# Designing a minibinder against PTS sorbitol transporter subunit IIA

The target is PTS sorbitol transporter subunit IIA from an unclassified Lactobacillus.

Target sequence: MEFKTKITRIGSDALKAEDQMIVLFGTAVTDEIAEVSLGQEFIDPSTQKKFTIEAGDSILIGSKKYLVNYVGRMTQENMRSIGHVNLIFNTTDNHLASAVYLDGEMDPADISLGTIITYAKS

Starting binder: FNEVIEILSKKNFGSKVELLVYLQQVIVEVAEEKGLDLTPEERLGIAMELFPIGVEIFNPKKAAEEAANN

Modelled complex:
Amino acid sequence: MEFKTKITRIGSDALKAEDQMIVLFGTAVTDEIAEVSLGQEFIDPSTQKKFTIEAGDSILIGSKKYLVNYVGRMTQENMRSIGHVNLIFNTTDNHLASAVYLDGEMDPADISLGTIITYAKS
Amino acid sequence: FNEVIEILSKKNFGSKVELLVYLQQVIVEVAEEKGLDLTPEERLGIAMELFPIGVEIFNPKKAAEEAANN
């Protein structure tokens, strides 16, 4: 079973190549947090509460595929509840509880309003 | 809240995105230390309250460090 979201909001400071991190929320946030994060909505809302993710899965940002190296222990609950995940690129340092660690570099040019993110089982 | 702000004040961040990511982690760690089982909504609520405070600490501290380096 795979899960798909659509980018609905992009904060003015949310996509900087030097950060190699993306913060996603599927719920309303304050303006301060919105400025540094992205909004996402599940394409099929009925699947949100069934969301799963494990190391070895893949995340596609548009057509660009990333291997999931590590999944923080709170990630599934965060996604199921508020659509929240922190995507951390090109590092294995620090295993944050709310993050997913991806193999490869983030390119801000790959992400626009309407970009589909696919969370795919291995 | 005060423990979270104190922990944040000891750390330098390269960006507001990094600050937000770390703030969430500190909230998780403080809640665990206190034996609190917070929901994702509750953790987000705390982050929304504390993030502006963290930004103020981050900005003055970063600016002071840059001035000292010049």

All structures and binding effects here come from computation, not experiment.

## The edge around target Thr30

Step 1 makes Gly45Gln + Met48Gln + Leu50Asn in the binder. Of the old residues, only Met48 steadily touches the target, at Val29, Thr30 and Ile33. The result is a large predicted gain, and all three replacements are kept. Gln48 still lies against target Thr30 and Ile33 and adds a hydrogen bond to the Thr30 backbone, while binder Glu41 picks up target Ile82. An amide plausibly suits this accessible backbone, but no single replacement can take the credit.

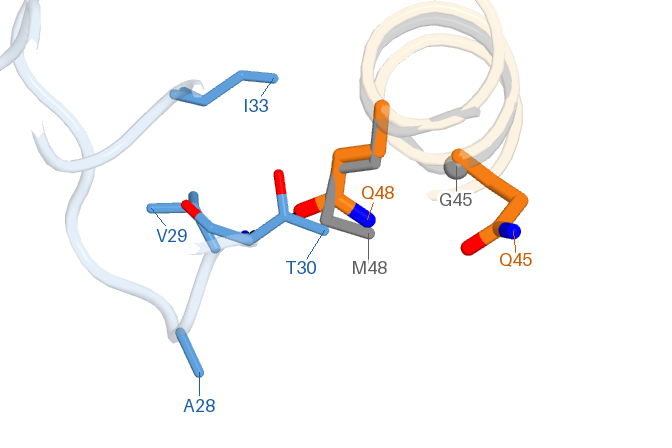
Met48Gln and Gly45Gln with target Val29, Thr30 and Ile33, showing old side chains in gray, new ones in orange and target residues in blue. Throughout, dashed lines are the polar contacts of just the one model drawn; only those that persist from model to model count as bonds in the text.

## The surface around target Met21 and Val36

Step 2 tries Val17Ala + Glu41Lys + Phe51Leu. Val17 nestles among the target's Asp19, Met21 and Val36, Glu41 meets its Ser81 and Ile82, and Phe51 covers its Glu32, Ile33 and Val36. The variant is a far poorer predicted binder than the best design so far and is dropped. Ala17 only grazes its neighbours, Lys41 loses a hydrogen bond to Ser81, and Leu51 misses Val36. The smaller side chains at 17 and 51 probably leave hydrophobic surface uncovered.

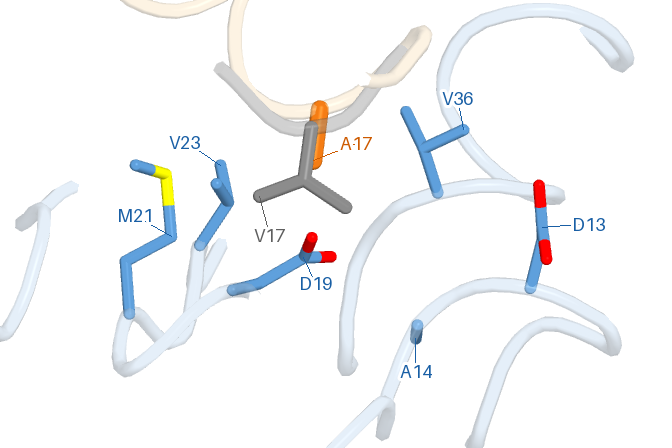
Val17Ala beside target Asp19, Met21 and Val36.

Step 3 is Val17Ile + Leu20Pro + Val28Ile. Beyond Val17's patch, Leu20 rests on target Val23 and Ile33, and Val28 on target Met74. A large predicted loss rules the set out. Ile17 trades Val36 for Val23, Pro20 reaches only Val36, and Ile28 keeps Met74. Binder Gln24 also loses its hydrogen bonds to target His84 and Asn86, suggesting that proline distorts the binder's second helix.

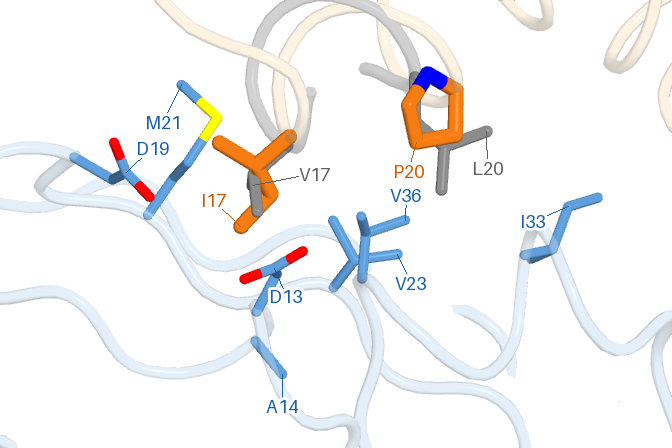
Val17Ile and Leu20Pro with target Met21, Val23, Ile33 and Val36.

In step 4, Lys16Asn + Gln48Ser + Phe51Leu changes the lysine lying on target Val36, the glutamine bonded to target Thr30 and the ring over target Ile33. Predicted binding is much poorer, so none is kept. Asn16 and Ser48 merely brush the target, and Leu51 again misses Val36. All three may simply lack the reach.

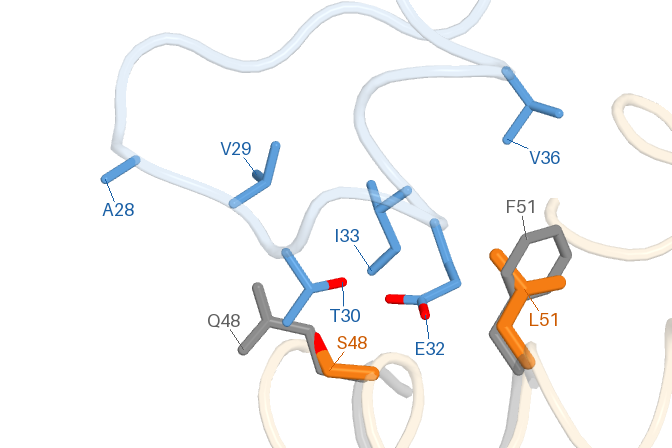
Gln48Ser and Phe51Leu with target Thr30, Glu32, Ile33 and Val36.

Step 5 combines Ser15Asp + Gln25His + Phe51Leu. Ser15 hydrogen-bonds to the target's Asp19, Gln25 touches its Leu96 and bonds to its Ala97 backbone, and Phe51 sits as before. The predicted loss is large, and the variant is discarded. No reliable bound arrangement emerges, so contacts cannot explain it, though repulsion between the new aspartate and Asp19 is possible.

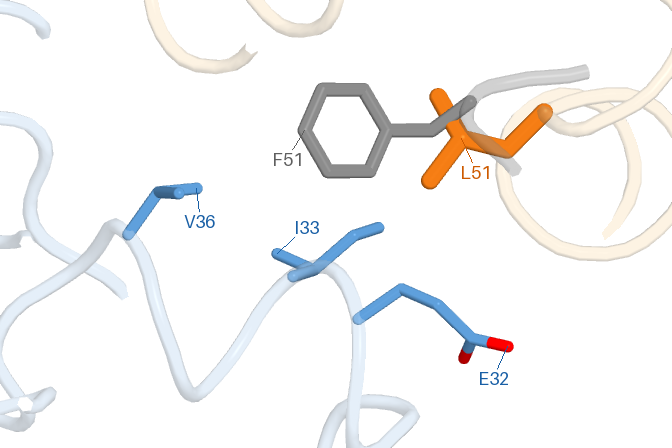
Phe51Leu with target Glu32, Ile33 and Val36.

## The stretch from target Met74 to Asn86

Step 6, Glu41Met + Leu44Pro, replaces the partner of target Ser81 and a leucine set against target Phe25, Val29 and Ile82. This is a much poorer predicted binder and goes no further. Its placement is again too uncertain to read. Proline, which lacks a backbone NH, may disrupt the binder's third helix.

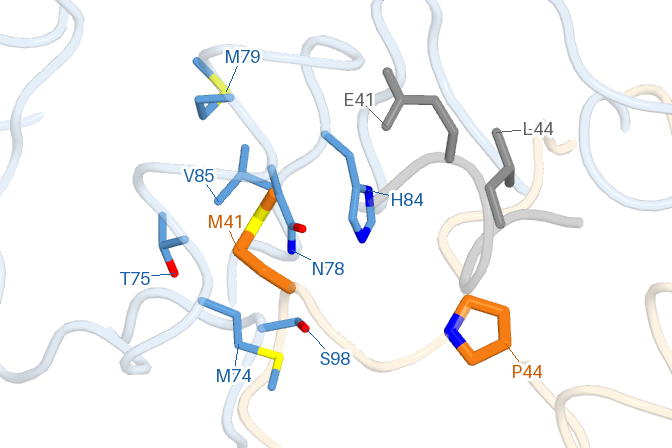
Leu44Pro and Glu41Met overlaid on the earlier design's pose, with target Met74, Asn78 and His84.

Step 7 makes Gln24Lys + Arg43Met. Gln24 bonds to target His84 and Asn86, while Arg43 lies on the target's Met74, forms a salt bridge with its Glu77 and hydrogen-bonds to its Asn78. The pair brings a predicted loss and is set aside. Lys24 just leans on His84, and Met43 on Met74. Losing the polar links at both sites is the likely cost.

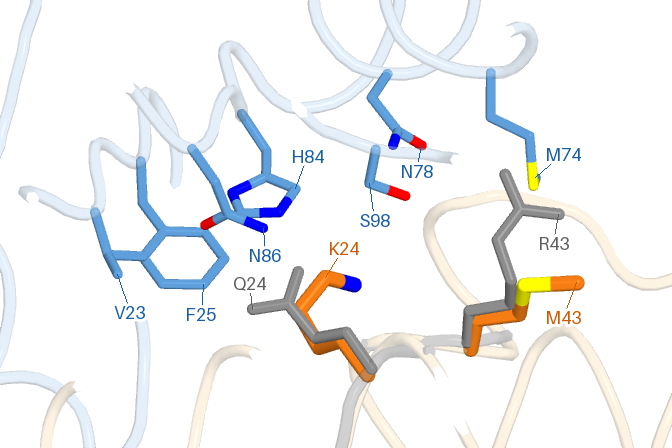
Gln24Lys and Arg43Met with target Met74, Asn78, His84 and Asn86.

## The flanks at target Asp19 and Glu77

Step 8 is Val17Asn + Glu18Asp + Leu38Asn. Val17 and Glu18 both contact target Met21, and Leu38 skims target Glu77. A large predicted loss leaves the best design so far unchanged. None of the new residues holds a steady contact, and binder Leu20 comes off target Val23. Short polar groups probably make a poor cover for methionine.

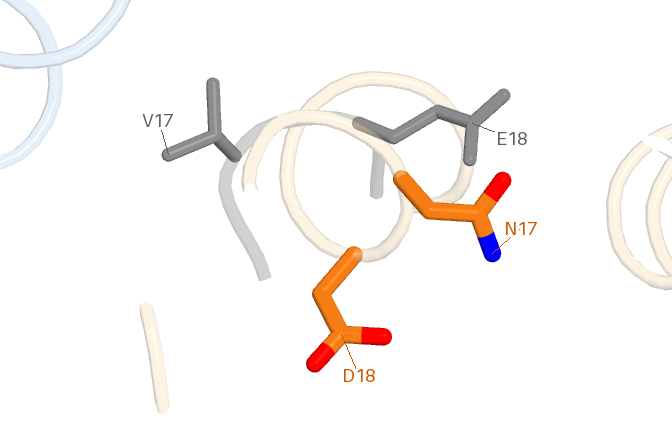
Val17Asn and Glu18Asp, with the old binder overlaid on the new pose and no target residue in drawing range.

Step 9, Val17Thr + Arg43Gln + Phe51Gln, alters the residues facing target Met21, Glu77 and Ile33, respectively. It yields a far poorer predicted binder, which is dropped. Thr17 gains a hydrogen bond to target Asp19 and Gln51 one to target Thr30, but both leave target Val36, and Gln43 has no salt bridge. The new bonds apparently cannot repay the lost packing and charge pairing.

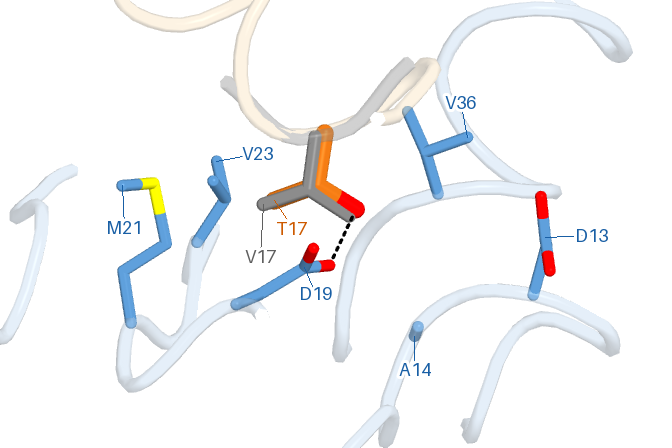
Val17Thr among target Asp19, Met21 and Val36.

## The patch at target Phe25 and its surroundings

Step 10 tries Leu20Tyr + Pro40Ala + Arg43Phe. Leu20 touches target Val23 and Ile33, Pro40 fits against target Glu77, Asn78, Ser81 and Ile82, and Arg43 bonds to Glu77 and Asn78. The outcome is a predicted loss, and nothing is kept. Tyr20 adds target Phe25 and Val36, but Ala40 retains only Asn78 and Ile82, and Phe43 only target Met74. Those losses may mask a useful ring at 20.

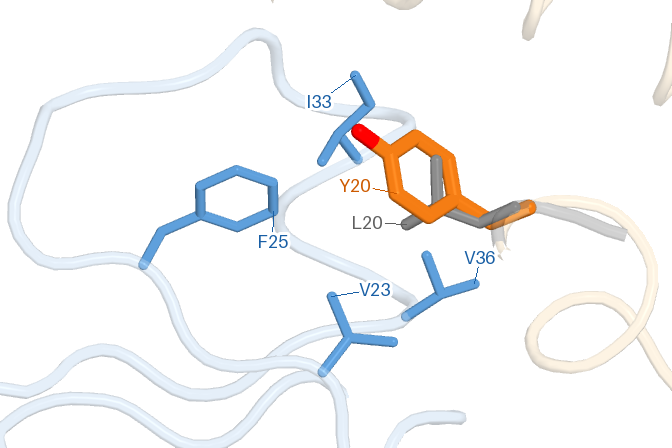
Leu20Tyr with target Val23, Phe25, Ile33 and Val36.

Step 11 makes Leu20Phe + Gln24Asp + Gly54Leu, changing that same leucine, the glutamine bonded to target His84 and Asn86, and a glycine without steady contact. This is a better predicted binder and becomes the best design so far. Phe20 spans target Val23, Phe25, Ile33 and Val36, Asp24 preserves the hydrogen bonds, and Leu54 stays off the interface. Binder Lys16 gains a salt bridge to target Asp13, while binder Arg43 slips off target Met74. Broader packing with polar links intact may help, though the replacements are not separated.

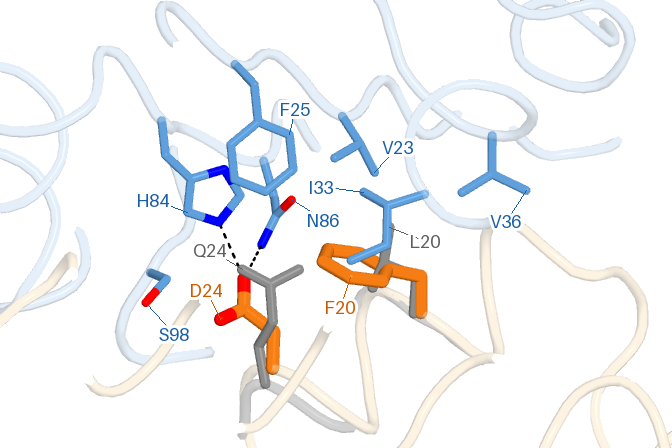
Leu20Phe and Gln24Asp with target Val23, Phe25, His84 and Asn86.

Step 12 is Lys16Asp + Leu44Tyr + Phe51Ile. Lys16 now pairs with the target's Asp13 and Glu35, Leu44 meets its Phe25, Val29 and Ile82, and Phe51 its Glu32, Ile33 and Val36. The set is rejected after a large predicted loss. Asp16 puts a negative charge beside Asp13, Tyr44 bonds to the target's Thr30 backbone but leaves Ile82, and Ile51 holds only Ile33. Repulsion and reduced coverage are plausible causes.

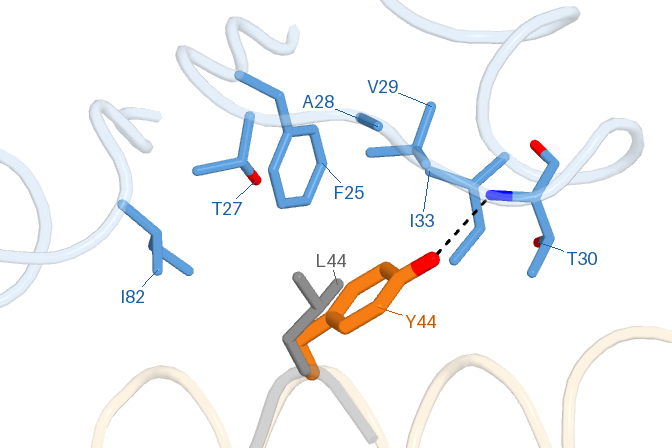
Leu44Tyr with target Phe25, Val29, Thr30 and Ile82.

In step 13, Phe58Tyr + Pro60Glu changes two third-helix residues with no steady target contact. There is a predicted gain, and both are carried forward. Neither new side chain engages the target, and binder Lys16 loses its contact with target Val36, so the contacts do not explain the result. Removing a helical proline might steady the binder.

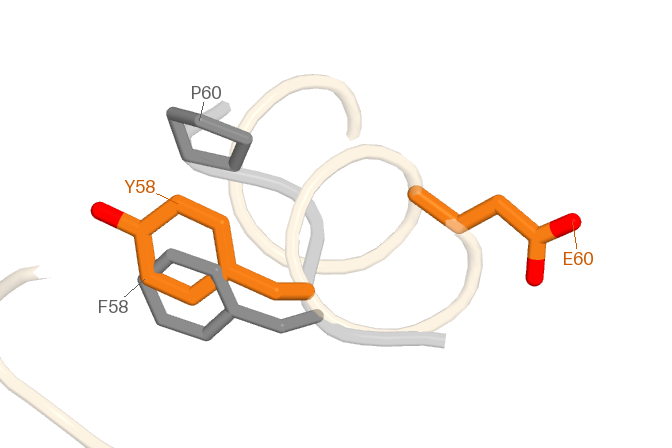
Phe58Tyr and Pro60Glu, with no target residue near enough to draw.

Step 14 combines Phe20Arg + Tyr22Phe + Leu44Glu. Phe20 and Leu44 share target Phe25, while Tyr22 bonds to the target's Asn94 and rests on its Leu96. Predicted binding is about the same, and the best design so far stands. Arg20 keeps target Val23 and Val36, Phe22 keeps Leu96, and Glu44 keeps target Phe25 and Ile82. The carbon stems of the charged residues may supply enough packing.

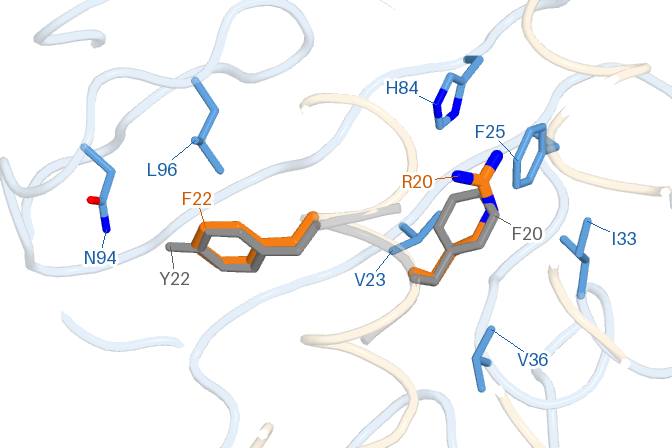
Phe20Arg and Tyr22Phe with target Val23, Val36, Asn94 and Leu96.

Step 15, Lys16Tyr + Pro40Arg + Gln48Leu, replaces the lysine bridging target Asp13 and Glu35, the proline against target Glu77 and Ser81, and the glutamine on target Thr30. The variant is a far poorer predicted binder and is not retained. Tyr16 loses the salt bridges, Arg40 bonds to target His84 while binder Asp24 loses that partner, and Leu48 packs without the backbone bond. Disturbed polar pairing is the likely problem.

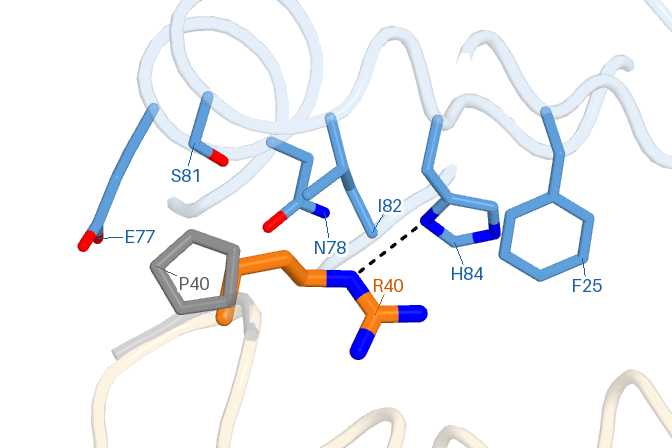
Pro40Arg with target Glu77, Asn78, Ser81, Ile82 and His84.

Step 16, Phe20Leu + Gln48Met, restores starting residues in place of the ring on target Phe25 and the amide on target Thr30. Predicted binding hardly changes, and the reversions are not adopted. Leu20 gives up Phe25, and Met48 exchanges the hydrogen bond for contact with target Val29. Unless their effects cancel, neither Phe20 nor Gln48 seems essential to the earlier gains.

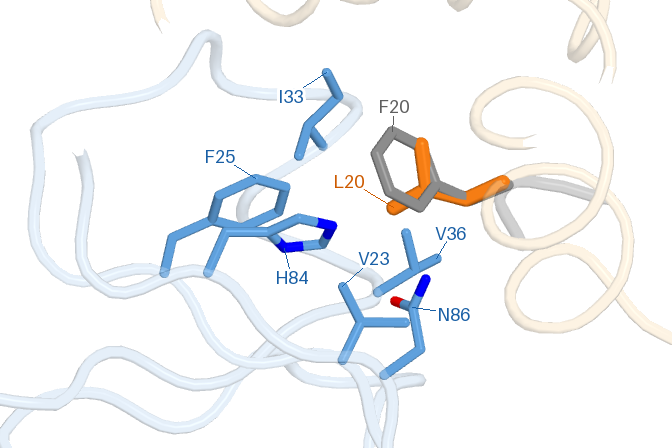
Phe20Leu with target Val23, Phe25, Ile33 and Val36.

## The interface as a whole

The overall best design comes from step 13 and includes the replacements from steps 1 and 11. It is a far better predicted binder than the start, with a confidently modelled interface.

Final binder: FNEVIEILSKKNFGSKVELFVYLDQVIVEVAEEKGLDLTPEERLQIAQENFPILVEIYNEKKAAEEAANN

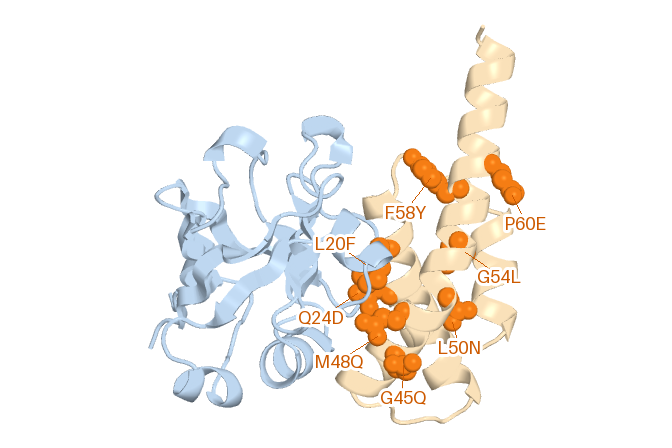
The final complex, with the target pale blue, the binder pale orange and side chains differing from the start as orange spheres.

The predictions favor a hydrophobic centre with matched polar contacts around it, although every lesson comes from grouped replacements. Binder Val17 and Phe51 cover target Met21, Ile33 and Val36, and every variant changing either fares much worse. Around them, the favored residues are Lys16 for target Asp13 and Glu35, a hydrogen-bond acceptor (Asp or Gln) at 24 for target His84 and Asn86, and Pro40 with Arg43 for target Glu77 and Asn78.

Binder positions 20, 44 and 48 seem more flexible, given side chains long enough to pack. Leu or Phe serves at 20, Leu at 44, and Gln or Met at 48, and even Arg20 with Glu44 is tolerated. The predictions argue against proline at 20 or 44, acids beside target Asp13 or Asp19, and smaller or more polar residues at 17 and 51.